Substitutions in an antibody Fv modeled against a DUF4286 domain-containing protein

The target is a DUF4286 domain-containing protein from Flavobacteriales, possibly a single domain of it: MKYGQIFSYRLEFNSKEEYMEKWVKPYAEPIAKVSGLISKVWMSNHEDLYSSFYLWETKEDLDNFMNSPIVAELAQLPFVKDLNIVSIPVVNEASEITRGI

The starting Fv, numbered sequentially along each chain: VH: QVQLVQSGAEVKKPGASVKVSCRASGYTFDRFAASWVRQAPGQGLEWMGWIVPDNGFTDYSQKLQGRVTMTTDTSTNTVYMELRTLQSDDTAVYYCARPQVSDGNELDVDYMDVWGQGTTVTVSS VL: DVVMTQSPLSLPVTLGQPASISCRSSQSLLSLLGKDYLNWFQQGPGQSPRRLIYKASNRDSGVPDRFSGSGSGTDFTLKISRVEAEDVGVYYCMQDVKARLTFGGGTKVEIK

Predicted starting complex, target first:
Amino acid sequence: MKYGQIFSYRLEFNSKEEYMEKWVKPYAEPIAKVSGLISKVWMSNHEDLYSSFYLWETKEDLDNFMNSPIVAELAQLPFVKDLNIVSIPVVNEASEITRGI
Amino acid sequence: QVQLVQSGAEVKKPGASVKVSCRASGYTFDRFAASWVRQAPGQGLEWMGWIVPDNGFTDYSQKLQGRVTMTTDTSTNTVYMELRTLQSDDTAVYYCARPQVSDGNELDVDYMDVWGQGTTVTVSS
Amino acid sequence: DVVMTQSPLSLPVTLGQPASISCRSSQSLLSLLGKDYLNWFQQGPGQSPRRLIYKASNRDSGVPDRFSGSGSGTDFTLKISRVEAEDVGVYYCMQDVKARLTFGGGTKVEIK
């Protein structure tokens, strides 16, 4: 069963350049290689709203990621605050209609 | 069991530098951020800065910016704090501390969950 | 930086009686997720600090239930329902709403 996952957080960065250098560049390639990740959409207004949507092949893949060294590192970064993670099964039929899967 | 073990006491002269070590055991060392906090005799706790070992990012208190450097050695599971151009008012106990990372589905980082035993640095002429 | 102000600076207490320590921050520690980024630490004589409370009201593992934290936003309180001899020491609040951490000035708890 596919799972959707939303990370929401605050980042103490002063610019889009700092976001790219300290957040995207260190983590995008390692995350892209995680087993079972279908897609990730990175979302930010580069001020006070930061979020990411993950689409996972299975709950097990999502759980393995949550226990991975990548997530352990992200969770301890001092400039990451208010980290909130929601994981919910995908409604396949509806999501296919809107091309979400 | 997680423990932070710091290097021993040091006596320094004004103008010298000191490098204090903090070795973690019972934890995955290359995945912890470390904070350094000092306490002058009879005074409160003063945050000095933090370091993230994996990517080398640091931030230092404004008061100490330019005089402090924090580094890591992942091969020995050790974090270092170096304070340069020492003055008498740098006499303090220096602590390292780390955040706790929860297991399971919810990630909460609670800063300064585990503290080292402290390292006394005395700066006197 | 976030300024943390504790009161009182010194708190003489009688064994078995309650004690209350106040901490006030210069800006709100309450997140949009309803979490208050306020911590309480205890430092006994000659010892390293020990965390008692995190996220304003959650007791750390092994902390006796006579310790409780309350408050939200900018005003926080640590209470000891019945002070014991081992509770002597200095208590600090600390905010971690920002990456740059700041401590309160401390409250020294003594048995009178």

All structures here are computed, and every effect on binding is a prediction drawn from them rather than a measurement.

1. With light-chain Y37F, the binder is expected to bind less tightly than the starting design, the first baseline. Tyr37, in CDR-L1, rests against the target's loop residue Asp82 and hydrogen-bonds to its side chain and backbone. Phenylalanine keeps the ring but lacks the hydroxyl, and the variant yields no reliable model of the complex. A wholly nonpolar ring may be a poor neighbor for this carboxylate. Tyr37 stays.

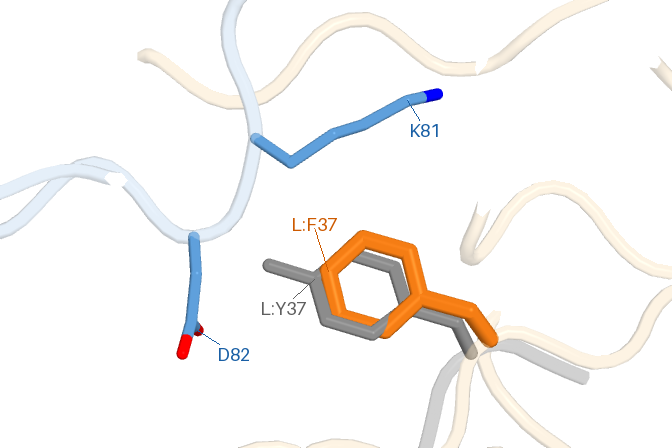
Light-chain Y37F near target Lys81 and Asp82, with the old side chain in gray, the new one in orange and target residues in blue. Only one of the repeated predictions is pictured each time, with dashes for its possible hydrogen bonds; only those that persist from model to model count as bonds in the text.

2. With heavy-chain R31I, D54Y and N55D and light-chain S31Y installed, the Fv is predicted to be an inferior binder. In the baseline heavy chain, Arg31 of CDR-H1 forms a salt bridge with target Glu73 and a backbone hydrogen bond to Gln76. In CDR-H2, Asp54 lies against the like-charged Glu73 and Asn55 hydrogen-bonds to target Tyr27. Light-chain Ser31 hydrogen-bonds to target Asp82. The variant cannot be placed with confidence, so its contacts are unknown and no single substitution can be blamed. All four are dropped.

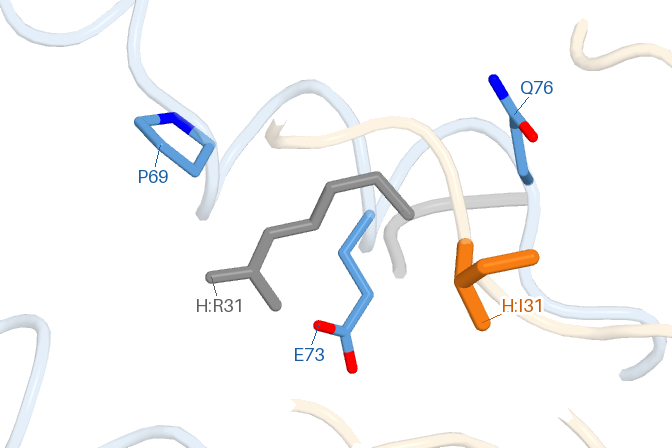
Heavy-chain R31I with target Pro69, Glu73 and Gln76.

3. The variant with heavy-chain V52T and N55H is a stronger predicted hit than the baseline. Threonine, similar in shape to valine, keeps position 52 against target Leu77 and Pro78. His55 trades the hydrogen bond to target Tyr27 for packing against both Pro26 and Tyr27. A flat imidazole may cover these rings better than a small amide does, although the two substitutions are not tested apart. Both enter the baseline.

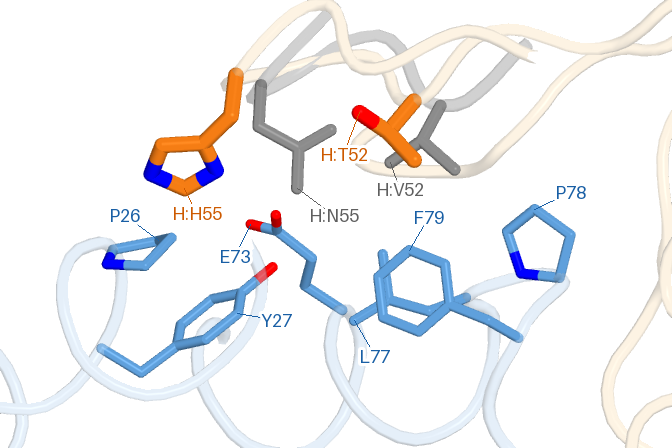
Heavy-chain V52T and N55H with target Pro26, Tyr27, Glu73, Leu77, Pro78 and Phe79.

4. With heavy-chain R31S, D54V and Y111S and light-chain Y37K, the binder is expected to bind more tightly. Val54 still lies against target Glu73 but brings no negative charge, which plausibly relieves a repulsion. The other three new residues make no persistent target contact. In the heavy chain, this gives up the contacts of Arg31 with Pro69 and Gln76, and those of Tyr111 in CDR-H3 with Pro78 and the backbone of Gln76 and Leu77. Light-chain Tyr37 and Ser31 no longer supply hydrogen bonds to target Asp82, so those bonds appear dispensable in this setting; Lys37 at least offers a compatible charge. Heavy-chain Ala33 shifts from target Pro78 toward Gln76, heavy-chain Thr52 reaches Phe79, and light-chain Leu32 meets Arg10. The credit belongs to the set, and all four are carried forward.

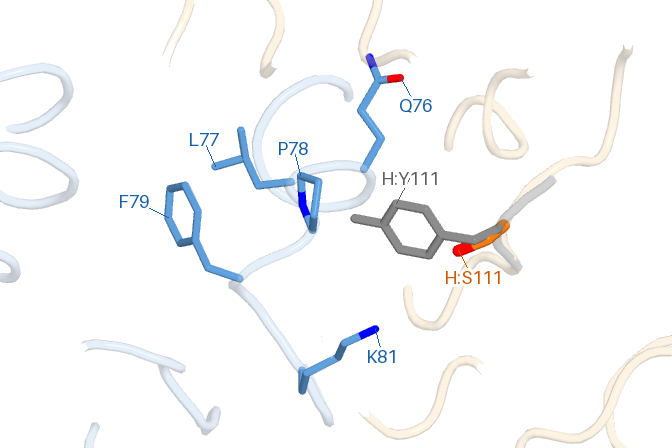
Heavy-chain Y111S with target Gln76, Leu77, Pro78, Phe79 and Lys81.

5. With heavy-chain H55F installed, the model predicts an inferior binder. Phe55 lies against target Pro26 and Tyr27 just as His55 does, so the contacts do not explain the decline. The site, which is near target Glu73, may prefer a smaller ring with some polarity. His55 is retained.

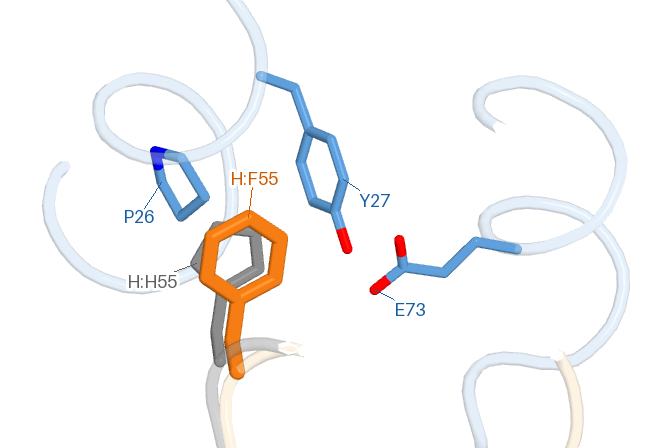
Heavy-chain H55F with target Pro26, Tyr27 and Glu73.

6. The variant with heavy-chain T52I, F57L, S102F and L107F is a much weaker predicted hit than the baseline. Before the change, Thr52 contacts target Leu77 and Phe79, and Phe57 covers Lys22 and Pro26. In CDR-H3, Ser102 grazes target Ala75, while Leu107 sits against Leu83 and Ile85. No dependable bound arrangement emerges afterward. Two added phenylalanines could crowd CDR-H3, or the changes in CDR-H2 could spoil its fit. None of the four is kept.

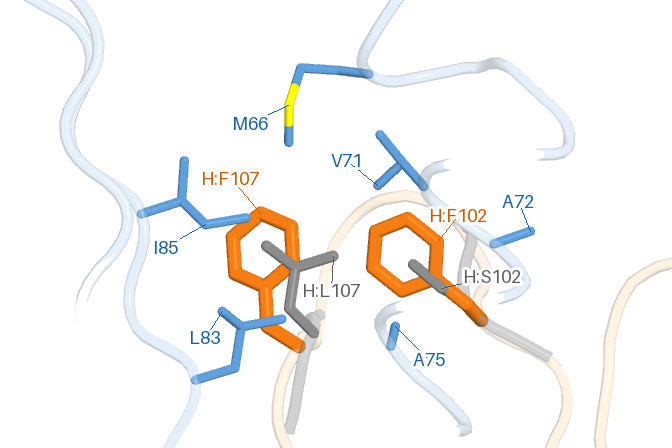
Heavy-chain L107F and S102F with target Met66, Val71, Ala72, Ala75, Leu83 and Ile85.

7. With heavy-chain F29S and A33Y, both in CDR-H1, the binder is expected to bind less tightly. Phe29 rests on Ala72 of a target helix, whereas the small, polar Ser29 makes no lasting contact. Position 33 moves from target Gln76 to Pro78 on becoming tyrosine, and heavy-chain Thr52 exchanges target Phe79 for Pro78. Either the lost hydrophobic contact or the added bulk could be responsible. The baseline stands.

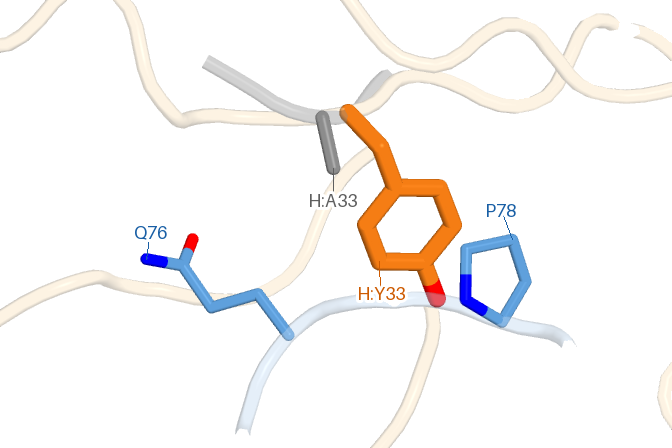
Heavy-chain A33Y with target Gln76 and Pro78.

8. With heavy-chain P53V installed, the Fv is predicted to be a superior binder. Pro53, in CDR-H2, contacts target Glu73 and Gln76, while Val53 has no steady partner on the target. The gains appear in neighboring CDR-H1, where Asp30 makes a backbone hydrogen bond to target Gln76 and Phe32 settles on Ala72 and Glu73. Heavy-chain Ala33, Thr52 and Leu107 lose contact with target Gln76, Phe79 and Leu83, respectively. The benefit is probably indirect: removing proline's backbone constraint may let the loops seat better on the helix. Val53 joins the baseline.

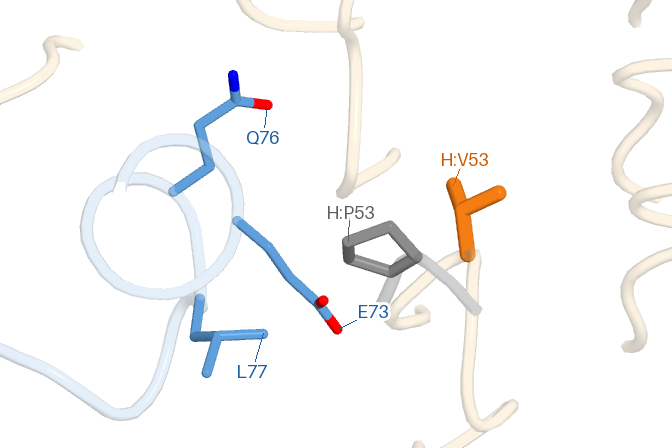
Heavy-chain P53V with target Glu73, Gln76 and Leu77.

9. The variant with heavy-chain A33Y and light-chain V97Q is a weaker predicted hit than the baseline. Gln97, in CDR-L3, keeps valine's backbone hydrogen bond to target Arg10. Tyr33 spans target Gln76 and Pro78, where alanine now touches only Pro78. Heavy-chain Thr52 and Phe57 gain target Pro78 and Phe79, respectively, but heavy-chain Asp30 and Pro99 lose Gln76, and Val109 loses Ala75. This suggests a weakened hold on the helix. Neither substitution is adopted.

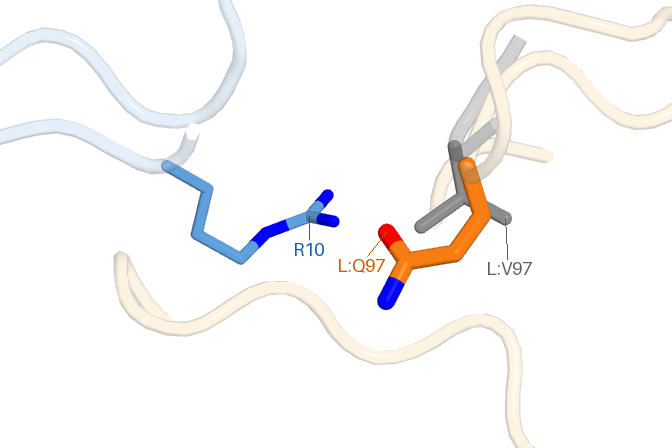
Light-chain V97Q with target Arg10.

10. With heavy-chain A33Y and N105D, the binder is expected to bind much less tightly. Asn105, in CDR-H3, only brushes target Asn67, and the charged Asp105 has no steady contact. Tyr33 again spans target Gln76 and Pro78, and heavy-chain Asp30 and Pro99 again lose Gln76. Heavy-chain His55 also leaves target Tyr27. New contacts from heavy-chain Thr52 to target Pro78 and from light-chain Lys98 to Glu12 apparently do not compensate. The baseline is unchanged.

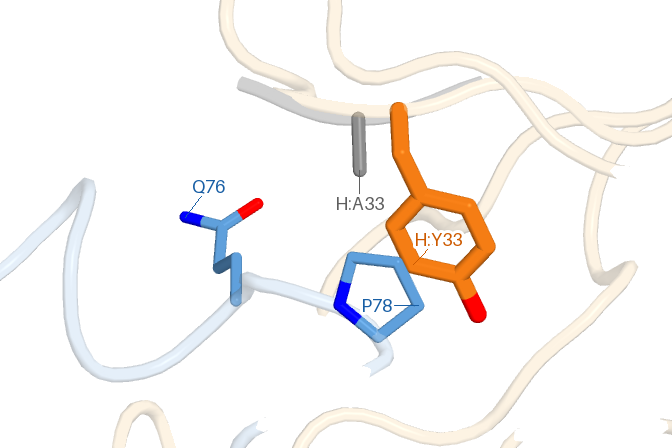
Heavy-chain A33Y with target Gln76 and Pro78.

11. With heavy-chain A33Y installed alone, the model predicts a far inferior binder. Tyr33 adds target Gln76 to the Pro78 contact of alanine, and heavy-chain Thr52 gains Pro78. In CDR-H3, however, Pro99 loses target Gln76 and Val109 loses Ala75. Tyrosine alone is thus enough to lower the predicted binding, consistent with the three earlier variants that contain it. The likely reason is that a large ring intrudes where the heavy-chain loops close around Gln76 and Pro78. Ala33 remains.

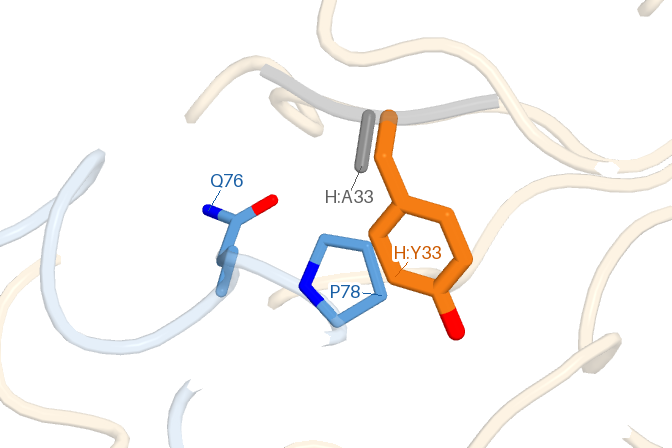
Heavy-chain A33Y, as a single substitution, with target Gln76 and Pro78.

12. The variant with heavy-chain F57E is a much weaker predicted hit than the baseline. Phe57, in CDR-H2, lies across target Lys22 and Pro26. Glu57 still touches Lys22 and forms a salt bridge with it, but leaves Pro26. An ion pair at a protein surface must compete with water, and here it seems a poor replacement for an aromatic face against proline and the aliphatic part of lysine. Phe57 is kept.

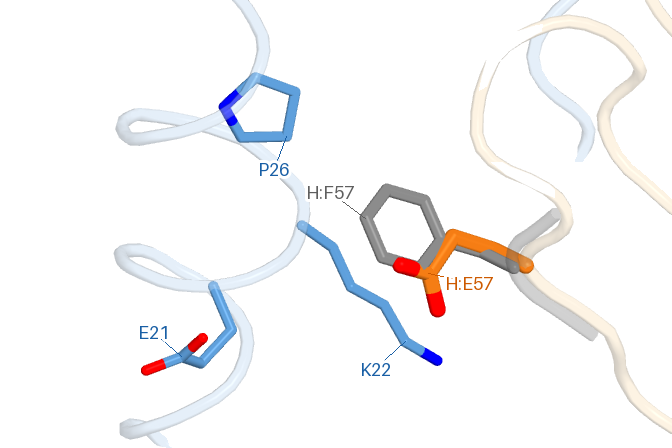
Heavy-chain F57E with target Glu21, Lys22 and Pro26.

13. With heavy-chain S31Q and H55N and light-chain S31K and V97Y, the binder is expected to bind far less tightly. In the heavy chain, Gln31 only skims target Gln76, as serine does, and Asn55 replaces packing on Pro26 and Tyr27 with hydrogen bonds to Tyr27 and Glu73. In the light chain, Lys31 makes fuller contact with target Asp82, and Tyr97 lies against Arg10 while keeping the backbone hydrogen bond. Heavy-chain Ala33 gains target Gln76 and light-chain Lys98 gains Glu12. However, light-chain Leu32 loses Arg10 and its backbone bond to Asp82, and heavy-chain Val109 loses Gln76. The larger light-chain residues may displace Leu32, and the histidine ring may be missed, but the causes cannot be separated. The set is discarded.

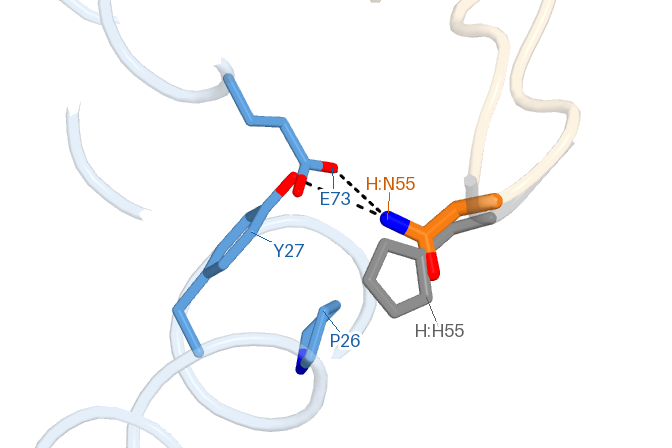
Heavy-chain H55N with target Pro26, Tyr27 and Glu73.

14. With heavy-chain T58I installed, the Fv is predicted to be a far inferior binder. Either residue at this CDR-H2 position makes only glancing contact with target Lys22, so direct contacts do not account for the result. Elsewhere in the heavy chain, Thr52 gains target Pro78 and Phe57 gains Phe79, while His55 loses Tyr27 and Asp30 loses its bond to Gln76. Threonine may help to position the loop. Thr58 stays.

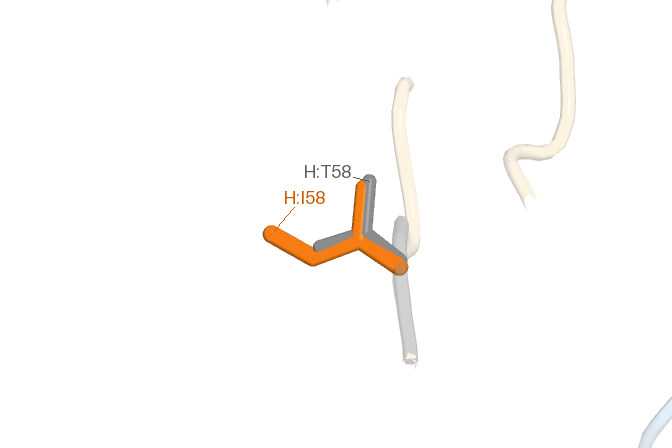
Heavy-chain T58I, with no target residue close enough to be drawn.

15. The variant with heavy-chain F32L and light-chain A99S is a much weaker predicted hit than the baseline. Ser99, in CDR-L3, keeps alanine's backbone bond to target Glu12 and its contact with Pro78, and adds a side-chain hydrogen bond to Glu12. Phe32 covers target Ala72, Glu73 and Gln76 and bonds to Gln76 through the backbone, whereas Leu32 holds none of these. Heavy-chain Asp30 and Pro99 also lose Gln76, although Phe29 picks up target Pro69 and Ala72, and Phe57 picks up Phe79. Loss of the aromatic ring on the helix is the likelier cause, though it is not isolated. Neither substitution is carried forward.

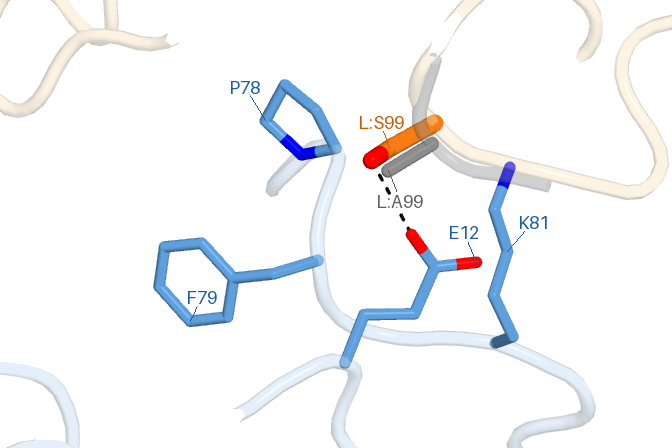
Light-chain A99S with target Glu12, Pro78, Phe79 and Lys81.

The best design overall is variant 8, which carries heavy-chain R31S, V52T, P53V, D54V, N55H and Y111S and light-chain Y37K. Its interface is modeled with confidence, and its predicted binding is far better than that of the starting Fv.

Its sequence is: VH: QVQLVQSGAEVKKPGASVKVSCRASGYTFDSFAASWVRQAPGQGLEWMGWITVVHGFTDYSQKLQGRVTMTTDTSTNTVYMELRTLQSDDTAVYYCARPQVSDGNELDVDSMDVWGQGTTVTVSS VL: DVVMTQSPLSLPVTLGQPASISCRSSQSLLSLLGKDKLNWFQQGPGQSPRRLIYKASNRDSGVPDRFSGSGSGTDFTLKISRVEAEDVGVYYCMQDVKARLTFGGGTKVEIK

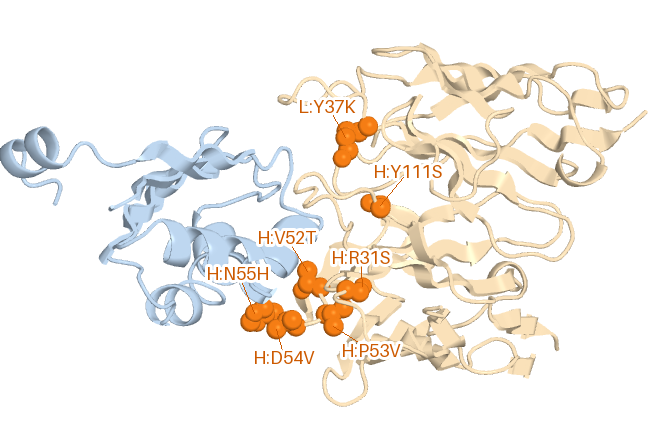
The whole final complex, with the target in pale blue, the binder in pale orange and side chains that differ from the start as orange spheres.

The predictions favor a close fit around the target's helical stretch from Ala72 to Gln76 and the loop from Leu77 to Phe79. In the heavy chain, Gln76 is held by backbone hydrogen bonds from Asp30 and Phe32 and by packing from Phe32, Pro99, Val101 and Val109. Trp50 covers target Pro78 and Phe79, Thr52 meets Leu77, and Leu107 reaches Ile85. The favored heavy-chain pattern is an aromatic ring at 32, a small residue at 33, valine rather than proline at 53, and an uncharged residue at 54 beside target Glu73. The target patch of Lys22, Pro26 and Tyr27 appears to prefer rings, with histidine at heavy-chain 55 and phenylalanine at 57, next to a retained Thr58.

The light chain contributes backbone hydrogen bonds from Leu32, Asp96, Val97 and Ala99 to target Asp82, Lys81, Arg10 and Glu12, respectively, with Leu32 and Leu33 providing aliphatic packing around Asp82. The predictions argue against tyrosine at heavy-chain 33, phenylalanine at 55, glutamate at 57 and isoleucine at 58, and against exchanging light-chain Tyr37 for phenylalanine. More generally, they discourage adding bulk or polar bonds at the expense of existing packing, especially around target Gln76.